# Reading a Nanobody Interface, One Mutation at a Time

## The surface the binder covers

The target surface here is a greasy patch with a polar, partly charged rim, built from helices, strands and the loops between them. It belongs to an NAD(P)H-dependent oxidoreductase from a Verrucomicrobiota bacterium, and the binder is a nanobody. Every structure and every outcome below is computed; none has been measured.

Target sequence: MEEPSSEYLIVSGSLRSNSRSRAMAQFLTDCYRSQGIAAQMIDLRSLPLPFCDGEAAYDHESVIAVSKTISSARVVIIATPIYNFDASAALKNLIELTGESWEDKIVGFLCAAGGSASYMSVMSFANSLMLDFRCLIIPRMVYATNEDFSDGQLSSSEVRQRVRALALASTRIRNS

Starting nanobody: EVQLVESGGGLVQAGGSLRLSCVASGITLSLLELAWYRQPPGNERDWVATIFLTVTVYADSVKGRFTVSRDNAKNTLYLQMNSLEPEDTATYYCWDVNRDIWGQGTLVTVSS

Numbering runs sequentially along each chain, so it does not follow antibody numbering schemes. In the starting model, the binder's Phe52, in CDR2, sits against the target's Ile42, Leu47, Ala65 and Val66. Around it, CDR1 reaches the target's Pro4, Gln40, Asp43 and Ser46, while CDR3 reaches Gln26, Gln40, Met41 and Asp43. Framework residues Tyr37 and Trp47 add contacts at Ser46.

Each step makes two mutations in the baseline, the best design so far. Try to guess each answer before reading it.

## The CDR2 pocket and the CDR3 strand contact

Q: What happens when F52E puts an acid in the middle of CDR2 and D100E lengthens an acid in CDR3?

A: The double mutant is far less likely to bind, by the model, so the baseline stays. Phe52 fills the greasy pocket, and Asp100 hydrogen-bonds to the target's Gln26. The variant's pose is too uncertain to show what replaces these contacts. A likely reason is that a negative charge is poorly suited to a pocket lined with Ile42, Leu47, Ala65 and Val66, though D100E may contribute.

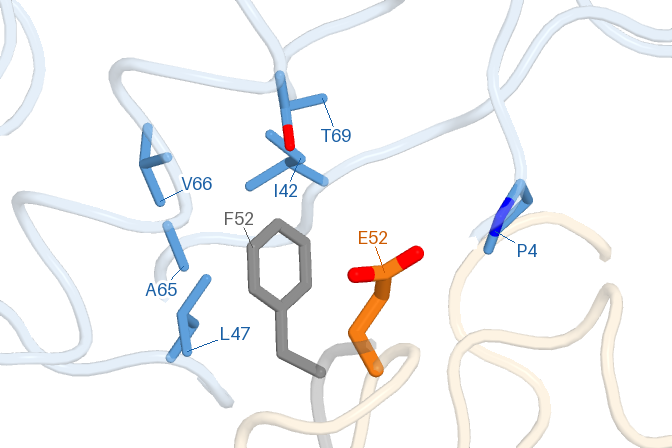
F52E laid onto the earlier design's pose, with the old side chain in gray, the new one in orange and target residues, including Ile42, Leu47, Ala65 and Val66, in blue. Dashes in these pictures mark polar contacts in a single prediction; the text follows the consensus of the predictions, so the two can differ.

Q: What do A35T, in CDR1, and V97K, in CDR3, do to the baseline?

A: Together they are predicted to impair binding severely, and neither is kept. Ala35 only grazes the target's Ser46, whereas Val97 rests on Met41. The model does not settle on a reliable placement for the variant. Lysine's charge probably suits the greasy contact with Met41 less well than valine does, but the two mutations are not separated.

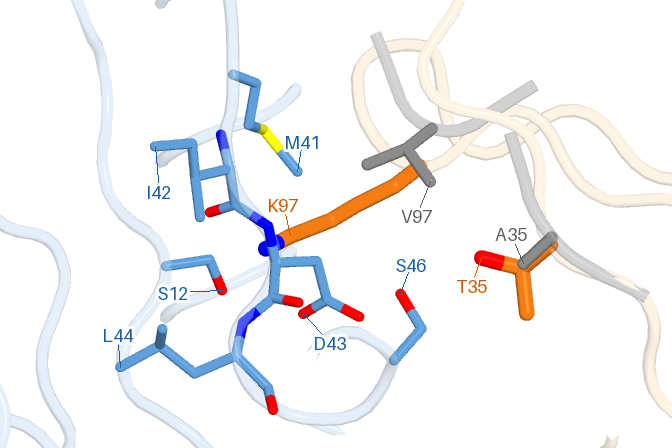
V97K and A35T laid onto the earlier design's pose, with the target's Met41, Asp43 and Ser46 among the residues drawn.

## The CDR1 rim

Q: Two neighboring CDR1 leucines change in L31T and L32P. How does the pair compare with the baseline?

A: Computed binding is essentially unchanged, and the baseline is kept. Leu31 touches the target's Pro4, a contact that Thr31 does not reliably replace. Pro32 still rests on Gln40, as Leu32 does. The contact between Leu31 and Pro4 therefore seems to matter little here, unless L32P offsets its loss.

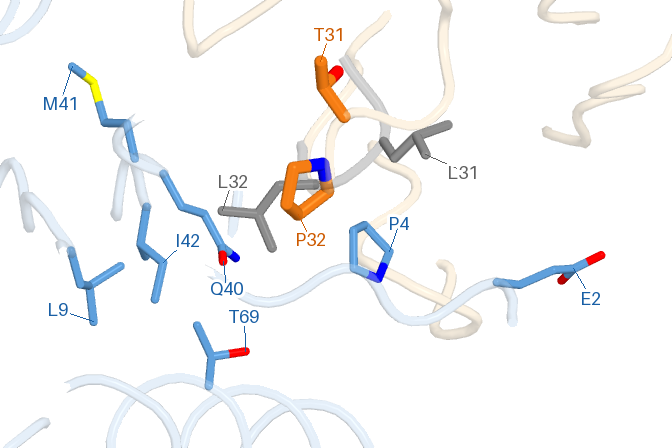
L32P and L31T beside target residues including Pro4, Gln40 and Thr69.

Q: What if L32Y brings an aromatic ring to CDR1 while N98S shortens a polar side chain in CDR3?

A: This variant is far superior by the score and becomes the new baseline, carrying both mutations. Tyr32 keeps the contact with the target's Gln40 and adds Ser6 and Thr69. Ser98 keeps its contact with Gln40 and the side-chain hydrogen bond to the backbone of Met41, and gains a hydrogen bond to Gln40 and one between its own backbone and that of Met41. Nearby, Phe52 now meets Thr69 and Leu53 meets Ala65. The larger tyrosine may explain the wider CDR1 contact, but the gain belongs to the pair.

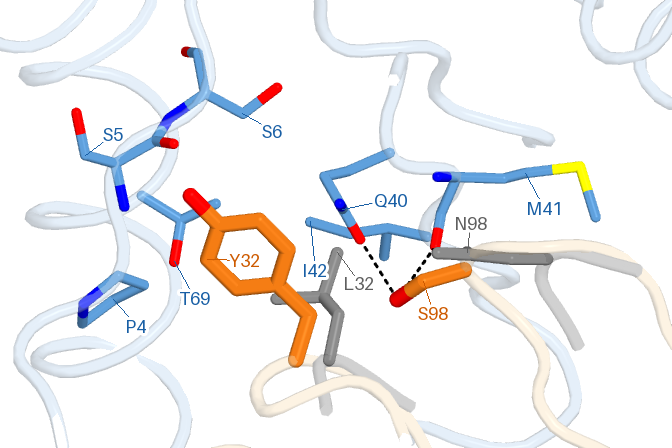
L32Y and N98S with the target's Ser6, Gln40, Met41 and Thr69 among the residues drawn.

## The pocket, its edge and the CDR3 loop

Q: Position 52 changes again, this time through F52H, alongside D100E. Where does that leave the design?

A: Computed binding goes down sharply, and the baseline does not move. Phe52 covers the target's Ile42, Leu47, Ala65, Val66 and Thr69, while Asp100 bonds to Gln26 and also touches Met41. No trustworthy arrangement emerges for either replacement. Histidine is aromatic but more polar than phenylalanine, which may make it a weaker match for this pocket; D100E clouds the reading.

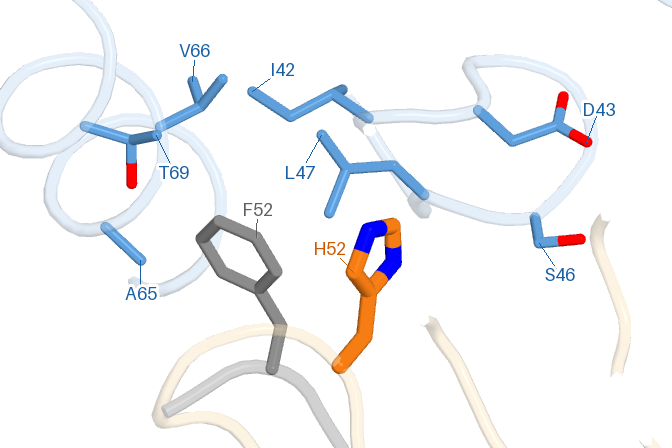
F52H among target residues including Ile42, Leu47, Ala65, Val66 and Thr69.

Q: How does the baseline respond to L53V, in CDR2, and S98K, in CDR3?

A: The pair is far inferior by the score and is dropped. Leu53 touches the target's Ala65, and Ser98 makes hydrogen bonds at Gln40 and Met41. The variant's contacts cannot be read with any confidence. Lysine is much longer than serine and charged, so it may not fit where Ser98 does, although L53V could share the blame.

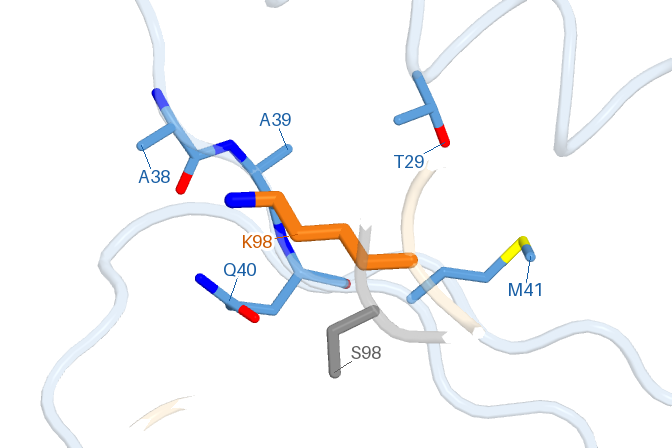
S98K laid onto the earlier design's pose, near the target's Thr29, Ala39, Gln40 and Met41.

Q: F52V and V97L keep both positions hydrophobic while altering their size. Is that enough?

A: By the model, the variant is much less likely to bind, and the baseline remains. Phe52 spans five target residues in the pocket, and Val97 touches Met41 and Asp43. What the new side chains touch is left unresolved. Valine is smaller than phenylalanine and has no ring, so it probably fills the pocket less fully; the share due to V97L is unknown.

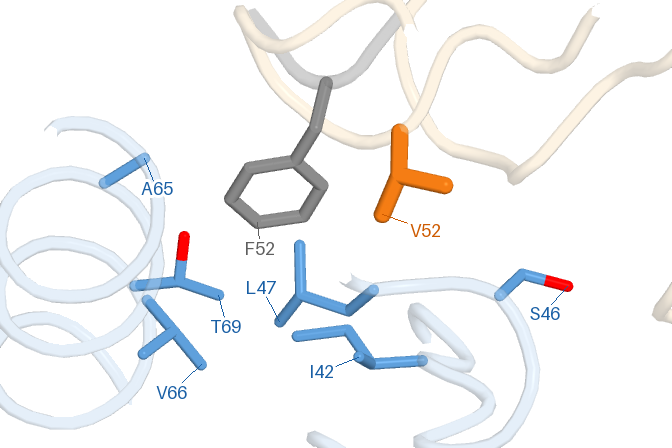
F52V among target residues including Ile42, Leu47, Ala65 and Val66.

## CDR1 beside Asp43, and its outer edge

Q: Y32L restores the starting leucine in CDR1, and E33Q removes a negative charge next to it. What is the result?

A: The pair is predicted to improve binding by a large margin, so both mutations enter the baseline. Leu32 keeps the target's Gln40 and Thr69 but gives up Ser6. Gln33 retains every contact of Glu33: a side-chain hydrogen bond to the backbone of Asp43, another to Ser46, and packing against Asp43. Val55 loses its touch on Ser62. The likeliest reason for the gain is that glutamine no longer sets a negative charge close to Asp43's, though Y32L came with it.

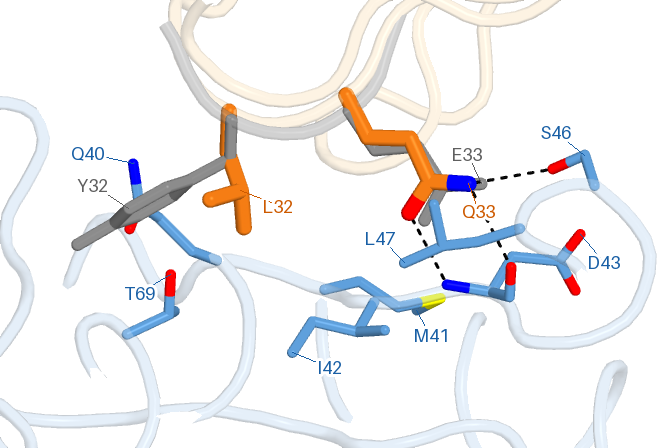
Y32L and E33Q beside target residues including Gln40, Asp43, Ser46 and Thr69.

Q: What do L31K, at the edge of CDR1, and V57L, late in CDR2, change?

A: Very little: the variant scores on a par with the baseline, which is retained. Leu31 touches the target's Glu2 and Pro4, while Lys31 lies against Glu3. Leu57 makes firmer contact with Leu47 and Ser62 than Val57 does, and Val55 regains Ser62. Opposite charges at Lys31 and Glu3 might be expected to help, yet no net benefit appears.

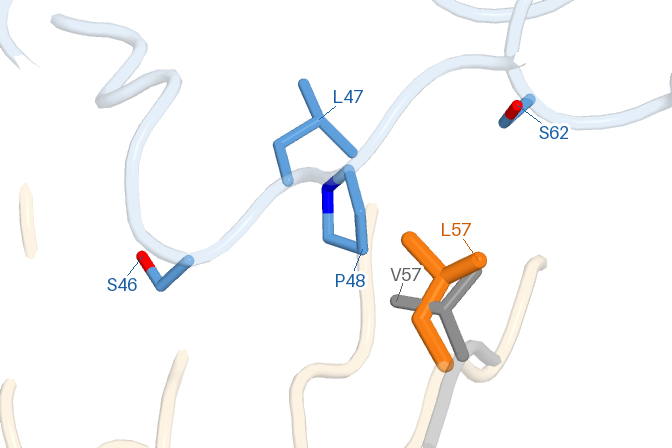
V57L near the target's Ser46, Leu47, Pro48 and Ser62.

## Outer CDR2 and the CDR3 tip

Q: V55Y enlarges a CDR2 side chain, and V97R places a positive charge in CDR3. How does the variant fare?

A: It is predicted to bind far less well, leaving the baseline in place. Val55 rests on the target's Glu61 and Val97 on Met41, but the model offers no dependable view of their replacements. Arginine is bulky and charged, probably a poor exchange for valine against Met41. V55Y may also do harm.

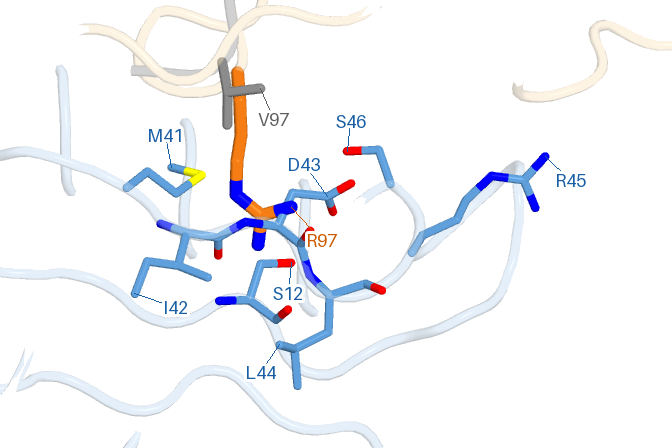
V97R laid onto the earlier design's pose, with the target's Met41, Asp43 and Ser46 among the residues drawn.

Q: What follows when two CDR2 residues both become methionine, in L53M and V55M?

A: Computed binding falls steeply, and neither mutation is carried forward. Yet the contacts look slightly richer: Met53 keeps the target's Ala65 and adds Glu3, while Met55 keeps Glu61 and adds Ser62. The contacts do not explain the drop.

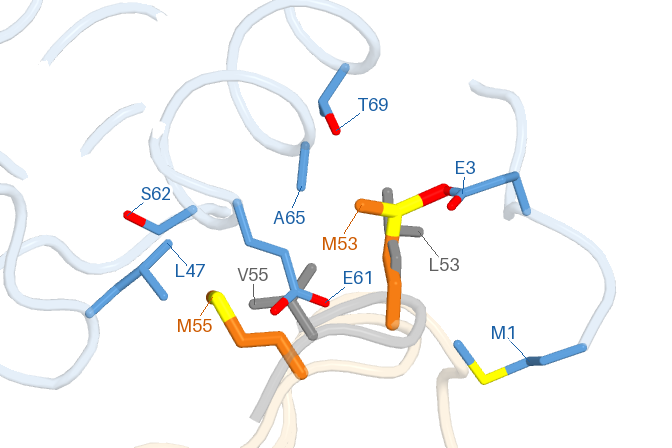
L53M and V55M near target residues including Glu3, Glu61, Ser62 and Ala65.

Q: R99K and D100N alter neighboring side chains at the tip of CDR3. Does the score move?

A: Yes, the variant is plainly superior by the score and is the new baseline, with both mutations retained. Lys99, like Arg99, comes only marginally near the target's Arg33. Asn100 preserves the hydrogen bond and packing that Asp100 has with Gln26. Leu53 loses its contact with Ala65. Nothing in these contacts accounts for the improvement, and the two mutations cannot be ranked.

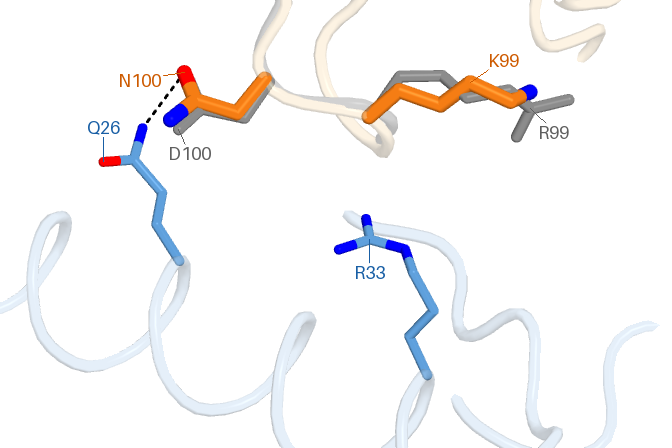
D100N and R99K near the target's Gln26 and Arg33.

Q: How does the baseline take F52N, in CDR2, together with N100M, in CDR3?

A: Badly: the pair is far less likely to bind, by the model, and is not kept. Phe52 sits against the target's Ile42, Leu47, Ala65 and Val66, and Asn100 bonds to Gln26. The variant's own interface is not predicted clearly enough to describe. Asparagine is small and polar, a probable mismatch for the greasy pocket, while N100M may add to the loss.

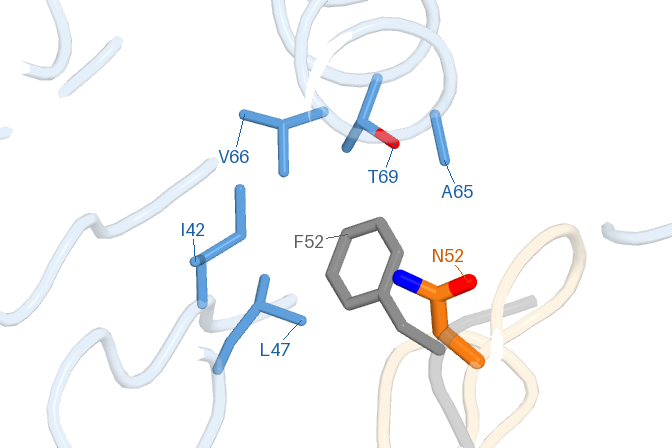
F52N laid onto the earlier design's pose, with the target's Ile42, Leu47, Ala65, Val66 and Thr69.

## CDR1 and the base of CDR3

Q: What do L31N and L32I do to the CDR1 rim?

A: They leave the score about level, so the baseline stands. Leu31 has only a loose touch on the target's Pro4, whereas Asn31 hydrogen-bonds to the backbone of Glu3 and to Gln40. Ile32 keeps Gln40 and Thr69 and adds Met41. Phe52 also reaches Thr69, and Lys99 forms a salt bridge with Glu3. All these added contacts bring no clear predicted gain, and the model does not show why.

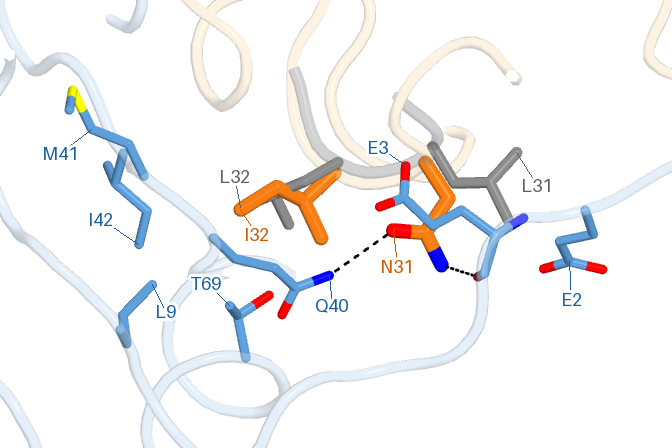
L32I and L31N beside target residues including Glu3, Gln40, Met41 and Thr69.

Q: L32W introduces a large aromatic side chain, and Q33L makes its neighbor greasy. Better or worse?

A: The variant is inferior by the score, and the baseline holds. Trp32 gains Pro4 and hydrogen bonds to the target's Gln40 and the backbone of Met41. Leu33, however, loses Gln33's contacts with Asp43 and Ser46 and touches Leu47 instead. Elsewhere, Tyr37 trades packing on Ser46 for a hydrogen bond, the binder's Arg45 makes a backbone hydrogen bond to the target's Arg45, Leu53 gains Pro4, and Phe52 loses Ile42. Leucine's side chain cannot hydrogen-bond, which may outweigh the gains.

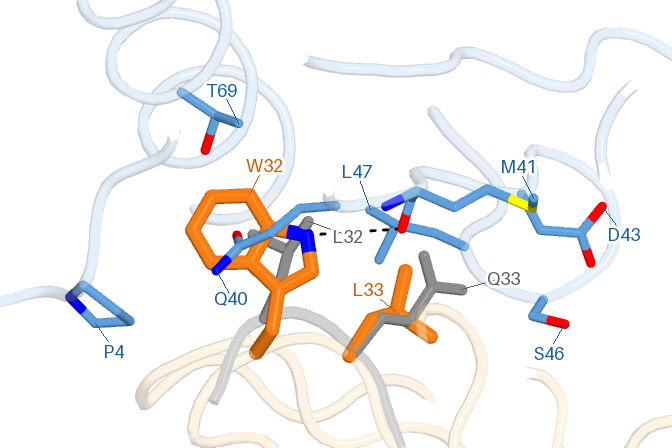
L32W and Q33L among target residues including Gln40, Met41, Asp43 and Ser46.

Q: What is the effect of W95A, which removes a large ring from CDR3, combined with S98T?

A: This step is predicted to impair binding, so both mutations are left out. Trp95 packs against the target's Asp43; Ala95 has no lasting contact. Thr98 keeps Ser98's contacts with Gln40 and the backbone of Met41. New hydrogen bonds, from Tyr37 to Ser46 and from Arg45's backbone to the target's Arg45, do not rescue the score, nor does Leu53's contact with Glu3. Alanine is probably too small to replace the tryptophan.

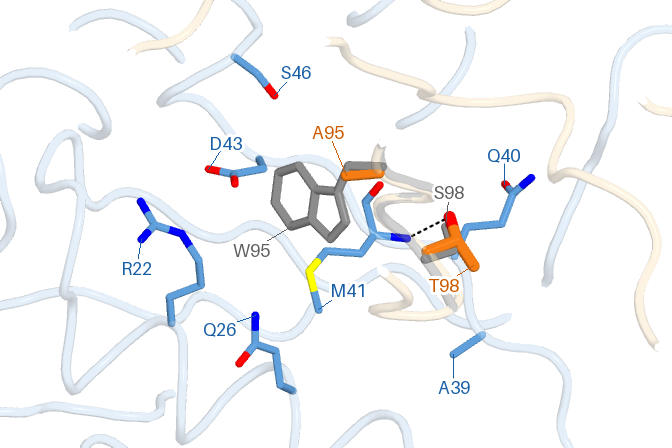
S98T and W95A with the target's Gln40, Met41, Asp43 and Ser46 among the residues drawn.

Q: And L32N with Q33Y, a polar residue beside a large aromatic one in CDR1?

A: Computed binding goes down by a wide margin, and the baseline is unchanged. Asn32 hydrogen-bonds to the target's Gln40 but loses Thr69. Tyr33 keeps the hydrogen bonds to Ser46 and the backbone of Asp43, yet swaps packing on Asp43 for Met41 and Ile42. Ser98 loses its contacts with Gln40 and Met41, while Leu31 gains Glu2 and Leu53 gains Ala65. Tyrosine's bulk may disturb the neighboring contacts, though L32N could do so too.

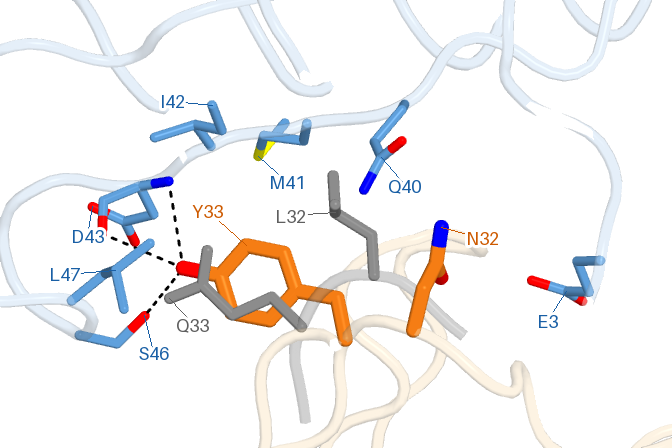
Q33Y and L32N among target residues including Gln40, Met41, Asp43 and Ser46.

## The finished complex

The best design is the baseline set by R99K and D100N. It differs from the start by E33Q, N98S, R99K and D100N; Leu32 is back to its original identity. It is predicted to be far superior to the starting design, with a confidently modelled interface.

Final nanobody: EVQLVESGGGLVQAGGSLRLSCVASGITLSLLQLAWYRQPPGNERDWVATIFLTVTVYADSVKGRFTVSRDNAKNTLYLQMNSLEPEDTATYYCWDVSKNIWGQGTLVTVSS

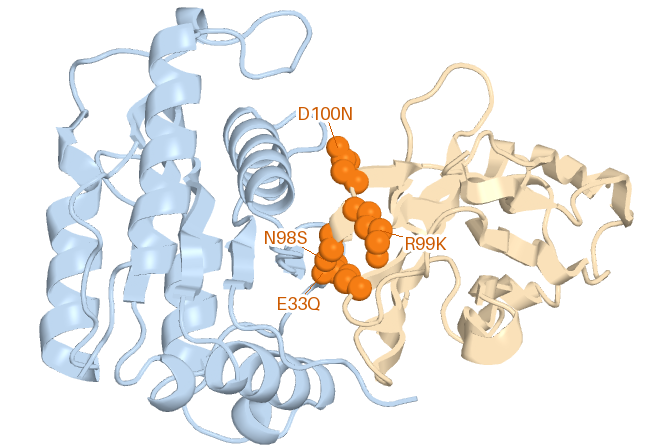
The whole final complex, with the target in pale blue, the binder in pale orange and the side chains that differ from the start as orange spheres.

## What this target wants from a binder

The predictions favor a large, greasy aromatic at position 52, against the target's Ile42, Leu47, Ala65 and Val66. Glutamic acid, histidine, valine and asparagine all fare far worse there, though each came with a second mutation.

Position 33 favors a neutral, polar side chain that bonds to Ser46 and the backbone of Asp43. Glutamine does this without glutamate's charge; leucine and tyrosine appear in poorer variants, always with a change at position 32. That neighbor is more forgiving: leucine serves well, and proline and isoleucine appear in variants that hold level.

In CDR3, valine at 97 is the safest choice against Met41, since lysine, arginine and leucine all appear in much weaker variants. Position 98 favors a small polar residue such as serine, and lysine is best avoided. Tryptophan at 95 looks worth keeping beside Asp43, and asparagine at 100 keeps the link to Gln26. These readings are tentative, because none of the mutations was tested alone.

Position 31 accepts threonine, lysine or asparagine without clear gain. In CDR2, Leu53 and Val55 are best left alone, even where a replacement appears to add contacts.